Researcher: A phenylalanine on a strand of the target marks our site, where a nanobody meets both its ring and its backbone. The target is a DUF5776 domain-containing protein from Staphylococcus equorum, possibly just one domain of it.

Target: MTADKAFVTEINLNKIEGYVSHIPKSVEVIKKCKLYETISFNNDPIKTLKPGMTLDIVDLAFTDKLTPRLKTSDGYYLTANEKFVDIIN

Starting nanobody: QVQLQESGGGLVQPGGSLRLSCAASGRSISDLDASWFRQAPGKEREFVAVAGSDGGNAFYADSVQGRFTVSRDDAKNTVYLQMNSLKPEDTAVYYCAIGPTFSVRGLAAYWGQGTQVTVSS

Predicted structure:
């Protein structure tokens, strides 16, 4: 299996209504949600995120069903749904 | 070991249609995202389309939205790209890429060798 840099453009991602559409530098939690070790959220969350918390973001990744997830600088995942997070910067 | 074989490329007039196929062997792809990329001469490889494992979700580059349709037939371990209303700007080598990781910053995938699509009068 060969790793290669994806050329997924922000134009393609701007069609995902209700979700963060490009990699932000950071987000603020605006509604309670959870932080997970896996992109699928198929294990127990490692932490509850409360409104006002901020997280540094390094990637926008997609589940096998193409659900967007935000990847934090620590390598964890949270929802990319704009009901729960707001872009800072 | 996974191998991908693209087919269905060729020469077509503007406004025409082609259907690309990507047959996978060595592993079932039913639980993986399956995507198409293309590379025109002198340009960087660019995203075209991705189909999720559930068969219902797909994303498209703006330049092909409404004209191209990505699909899959997991029983045949095959991914398709139906290309309609083709334009000279669609001329490129088309690659399928199938694998467990799809993200803006990284793609871990198996890649085909590509199939040439030429749209010209």
């Amino acid at each position: 299996m060969t790793a290669d840099k994806a050329f997924v453009t922000e134009i393609n991602l701007n069609k995902i209504e209700g979700y963060v559409s490009h990699i932000p530098k950071s987000v603020e939690v605006i509604k309670k949600c959870k932080l997970y070790e896996t992109i699928s959220f198929n294990n127990d969350p490692i932490k509850t995120l409360k409104p006002g918390m901020t997280l540094d973001i390094v990637d926008l990744a997609f589940t096998d069903k193409l659900t967007p997830r935000l990847k934090t600088s620590d390598g964890y995942y949270l929802t990319a749904n704009e009901k729960f997070v707001d872009i800072i910067n | 070991q996974v191998q991908l074989q693209e087919s269905g490329g060729g020469l077509v007039q503007p406004g025409g249609s082609l259907r690309l196929s990507c047959a996978a062997s060595g592993r079932s792809i039913s639980d993986l995202d399956a995507s198409w990329f293309r590379q025109a001469p002198g340009k960087e490889r660019e995203f075209v389309a991705v189909a999720g494992s559930d068969g219902g979700n797909a994303f498209y580059a703006d330049s092909v939205q409404g004209r191209f349709t990505v699909s899959r037939d997991d029983a045949k371990n095959t991914v398709y790209l139906q290309m309609n209303s083709l334009k000279p700007e669609d001329t490129a080598v088309y690659y399928c890429a199938i694998g467990p990781t799809f993200s803006v910053r990284g793609l871990a995938a198996y890649w085909g060798q590509g199939t040439q699509v030429t749209v010209s009068s």

Numbering runs sequentially along each chain, without an antibody scheme. How do the two meet?

Modeller: Every structure and binding outcome here is a computed prediction, not a measurement. That phenylalanine is target F62. The binder's CDR3 lies along target D59 to F62, pairing backbones and reaching I23, while its CDR2 covers target D64, K65 and L66.

Researcher: The first candidate combines D33P in CDR1 with V104I in CDR3. Binder D33 rests against target D64, while V104 touches target I23, D59 and L60. What happens?

Modeller: It ranks far higher and becomes the incumbent, the design that further mutations build on. The pose shifts. P33 still touches target D64, while I104 adds contacts with target E10, L13 and F62 and a backbone hydrogen bond to I11. The larger side chain plausibly fills a hydrophobic patch, but neither mutation can be credited alone.

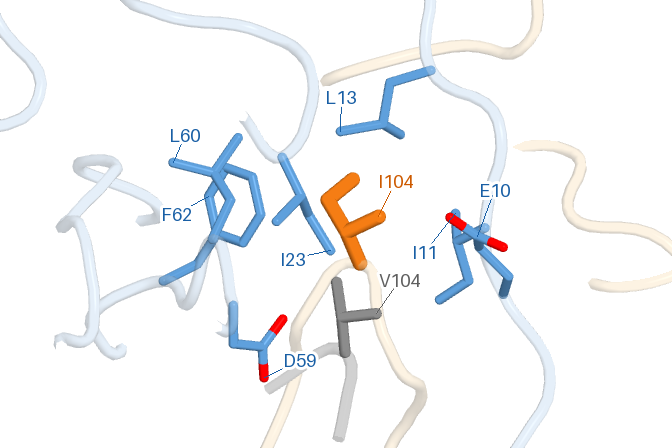
V104I, with the old side chain gray, the new one orange, and target residues including L13, I23 and F62 blue. Throughout, dashed lines are the polar contacts of just the one model drawn; some don't hold up in repeat predictions, and the text doesn't count them.

Researcher: Y110 in CDR3 leans on target A3. What does Y110E do?

Modeller: The predicted effect is strongly negative. Glutamate finds no lasting contact, the pose moves, and binder F37 leaves target I11. A charged group is probably a poor substitute for a ring against alanine.

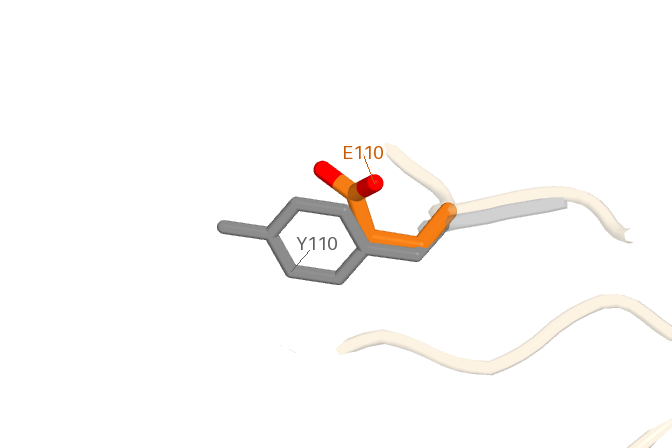
Y110E, with the old binder laid onto the new pose.

Researcher: And S103N? This CDR3 serine hydrogen-bonds to target D59 and sits against A61.

Modeller: It is expected to hurt considerably. Asparagine keeps the D59 bond but loses A61, and binder F102 loses its backbone bond to target F62. The extra bulk may disturb the close pairing of the chains.

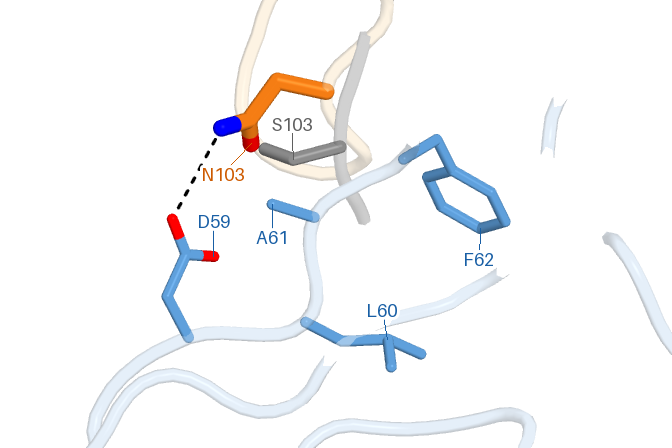
S103N beside target D59, L60, A61 and F62.

Researcher: P100S and A109G come together in CDR3. P100 has no stable target contact, and A109 only grazes target D4, K5 and A6.

Modeller: That candidate ranks lower. S100 makes no steady contact either, G109 brushes target A3, and binder F37 and F47 lose target I11 and L13, respectively. Both mutations could loosen the loop, though their effects cannot be separated.

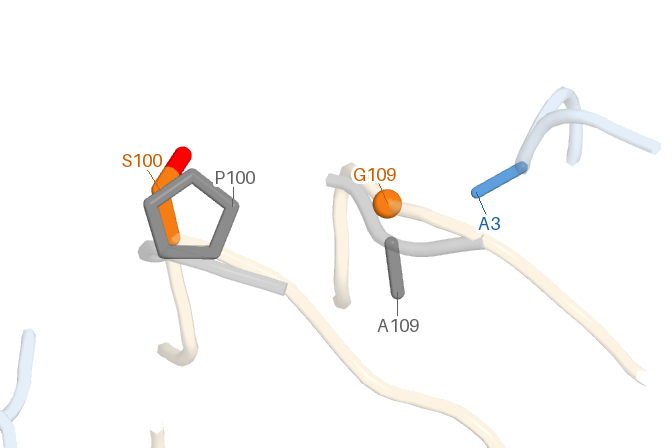
A109G and P100S with target A3, the old binder laid onto the new pose.

Researcher: What about S103P, replacing the serine that meets target D59 and A61?

Modeller: It is predicted to weaken binding sharply. No reliable pose emerges, so there are no contacts to interpret. Proline lacks the hydroxyl and restricts the backbone, and either could matter.

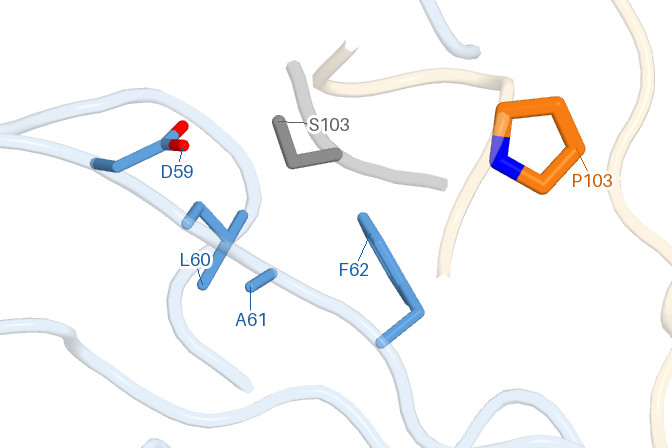
S103P laid onto the earlier pose, beside target D59 to F62.

Researcher: Binder I104 sits among target E10, L13, I23, L60 and F62. How does I104N fare?

Modeller: It ranks far below the incumbent. Asparagine retains target I23 and L60 but loses the others, along with the backbone bond to I11. A polar amide seems poorly suited to this largely hydrophobic patch.

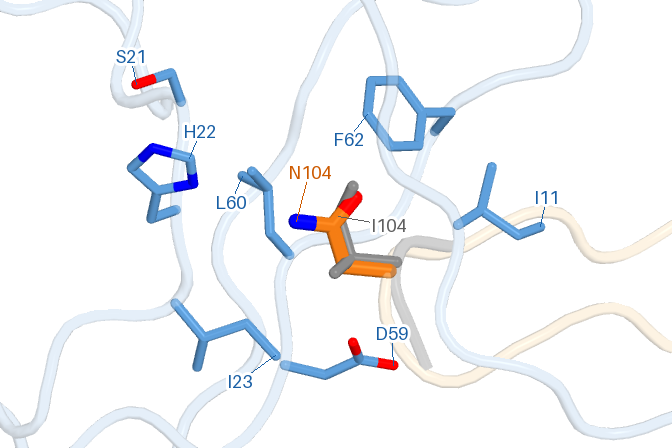
I104N among target residues including I11, I23, L60 and F62.

Researcher: L107R changes a CDR3 leucine that lies against target A6. What is predicted?

Modeller: A large negative effect. The binder cannot be placed with confidence, so I can only infer that a long, charged side chain fits this nonpolar contact badly.

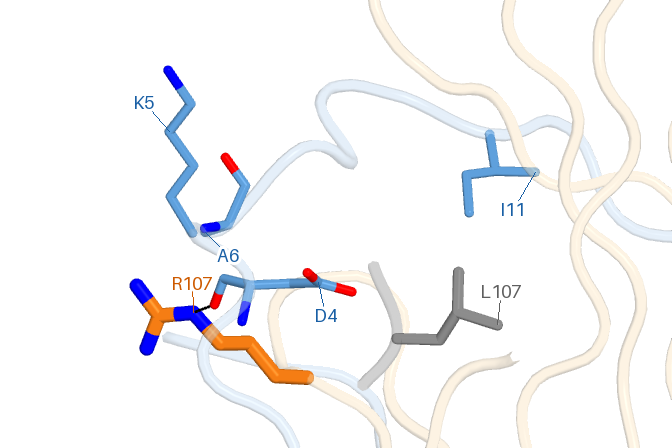
L107R with target D4, K5, A6 and I11.

Researcher: In CDR2, G52 lightly brushes target D64, K65 and L66. What comes of G52N?

Modeller: It is expected to hurt badly, and the pose is unresolved. Glycine may let the loop approach more closely than a side chain would allow.

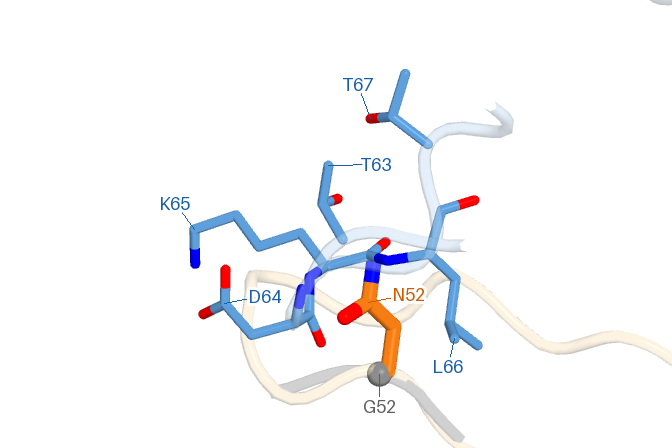
G52N laid onto the earlier pose, near target D64, K65 and L66.

Researcher: Another candidate pairs D54Y with S103F. In CDR2, the backbone of D54 bonds to target K65, while binder S103 meets target D59 and A61.

Modeller: The pair ranks much lower and yields no dependable pose. Crowding at 103 would fit the earlier results there, but D54Y may also contribute.

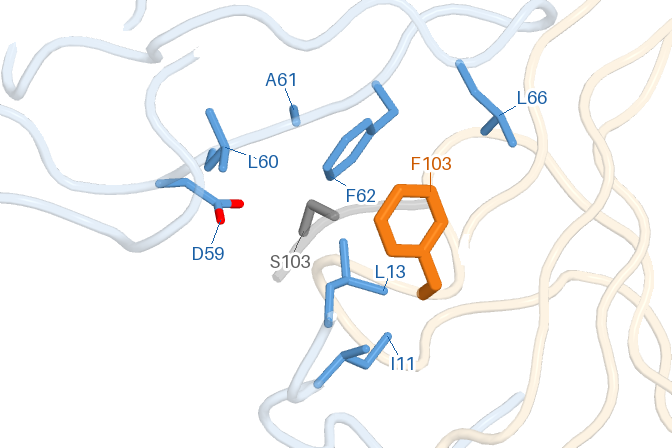
S103F laid onto the earlier pose, with target residues including D59, A61 and F62.

Researcher: V50 in CDR2 touches target L66. Does V50M change anything?

Modeller: It is predicted to weaken binding greatly. Methionine still touches L66, while binder Y60 loses a backbone bond to target N14. Those contacts hardly explain so large an effect.

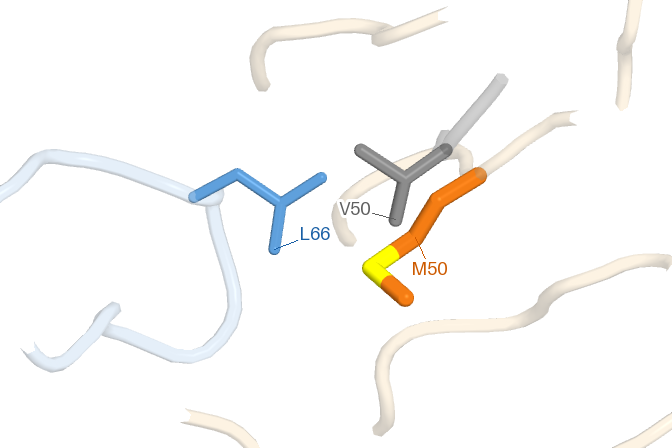
V50M beside target L66.

Researcher: G52A adds just a methyl group where the binder skims target D64, K65 and L66. How does it rank?

Modeller: Far lower. Alanine presses against K65 and L66, but the pose shifts, and binder D54 and N57 lose their backbone bonds to target K65. Even a methyl apparently displaces this loop.

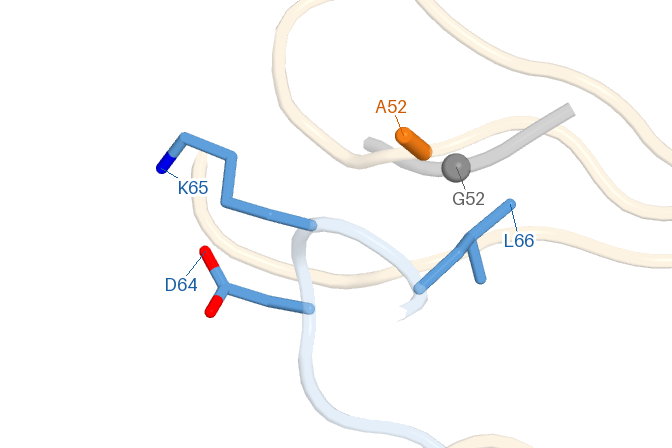
G52A with target D64, K65 and L66.

Researcher: R105 in CDR3 lies against target I23 and D59, and hydrogen-bonds to the backbone of V58. What about R105I?

Modeller: The predicted effect is negative. Isoleucine keeps D59 but loses I23 and V58, and in the shifted pose binder I104 loses its backbone bond to target I11. Arginine's reach and polar tip both seem useful.

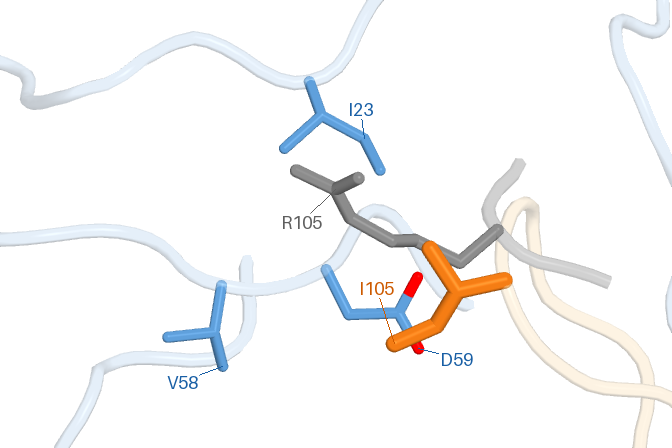
R105I with target I23, V58 and D59.

Researcher: D31N removes a charge from CDR1, at a residue in only glancing contact with target D64.

Modeller: It is expected to hurt. Asparagine is equally peripheral, while CDR2's hydrogen bonds around target K65 and L66 rearrange. The local contacts offer no clear explanation.

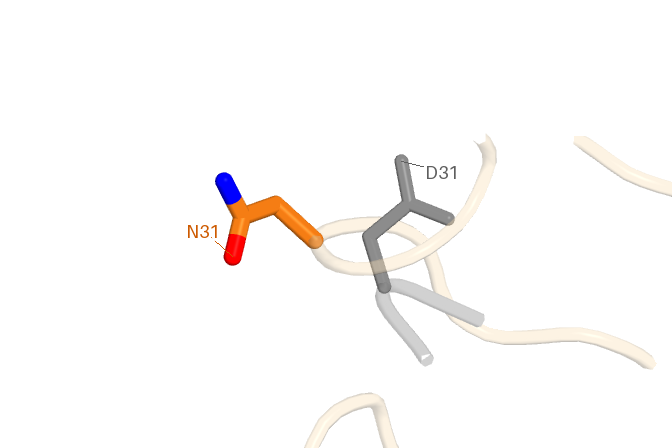
D31N in close-up.

Researcher: And G52K, placing lysine where binder glycine just reaches target D64, K65 and L66?

Modeller: It ranks far lower, with no trustworthy pose. Lysine might in principle pair with D64, but alongside the alanine and asparagine results, this suggests too little room.

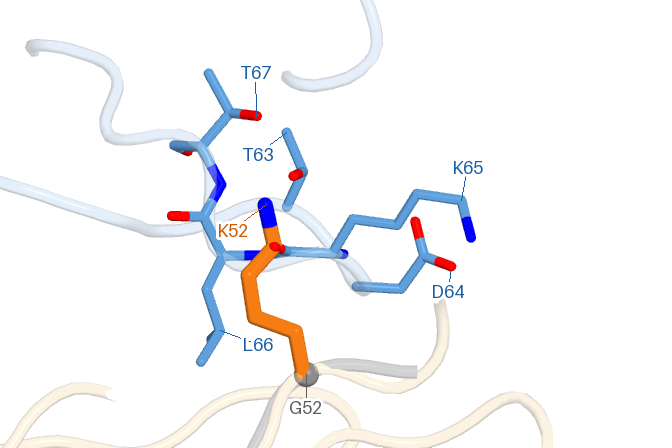
G52K laid onto the earlier pose, near target D64, K65 and L66.

Researcher: I104L moves a branch on the side chain contacting target E10, L13, I23, L60 and F62. What follows?

Modeller: It is predicted to strengthen binding, and this candidate becomes the incumbent. Leucine keeps target I23, L60 and F62 and trades E10 and L13 for I11 and H22, although the backbone bond to I11 goes. Binder F59 picks up target L13. Since size is unchanged, shape probably accounts for the gain.

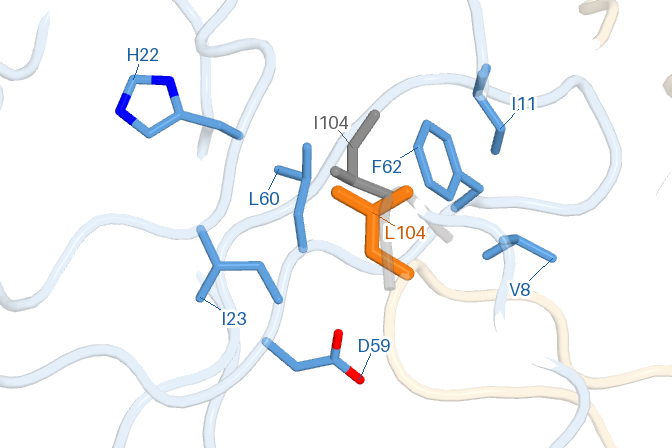
I104L among target residues including I11, H22, I23 and F62.

Researcher: A108 in CDR3 scarcely touches target A3. What does A108R do?

Modeller: It ranks higher and is kept. Arginine forms a salt bridge with target D4 and rests against A6. Binder F37 and R45 now meet target F7, and binder R105 pairs backbones with target T9. Reaching the acidic side chain may help settle CDR3 along the target's N-terminal segment.

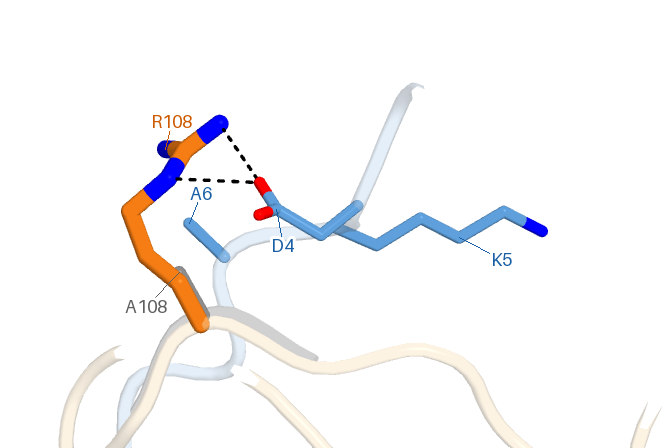
A108R with target D4, K5 and A6, the old binder laid onto the new pose.

Researcher: Which design is best overall?

Modeller: The one carrying D33P, V104L and A108R. It ranks far above the start, and its interface is confidently predicted.

Final sequence: QVQLQESGGGLVQPGGSLRLSCAASGRSISDLPASWFRQAPGKEREFVAVAGSDGGNAFYADSVQGRFTVSRDDAKNTVYLQMNSLKPEDTAVYYCAIGPTFSLRGLRAYWGQGTQVTVSS

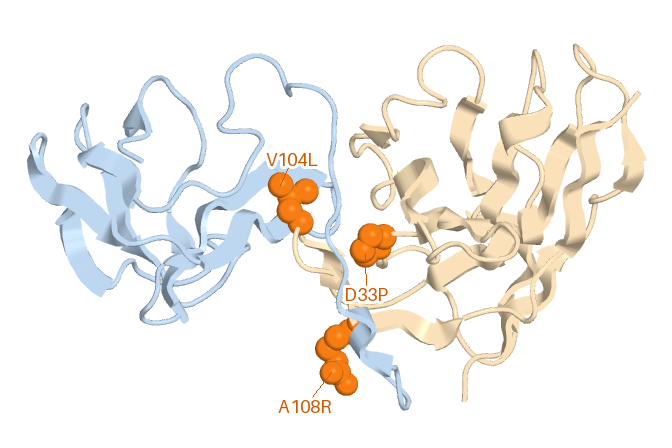
The final complex, with the target pale blue, the binder pale orange, and side chains that differ from the start as orange spheres.

Researcher: So what does this target want from a binder?

Modeller: The predictions favor a CDR3 that pairs backbones with two target stretches, K5 to I11 and L60 to F62. Binder position 104 suits a hydrophobic side chain, leucine being the best tried, against target I11, I23, L60 and F62. Around it, they favor serine at 103 for target D59, arginine at 105 for V58 and I23, and arginine at 108 for D4. Binder L107 and Y110 cover the target's N-terminal segment. Against target D64 to L66, they favor binder V50 and G52, with P33 carried along but never tested alone.

They argue against any side chain at 52, bulk or proline at 103, a polar amide at 104, and the charged replacements tried at 107 and 110. Even conservative mutations such as V50M and D31N are expected to hurt.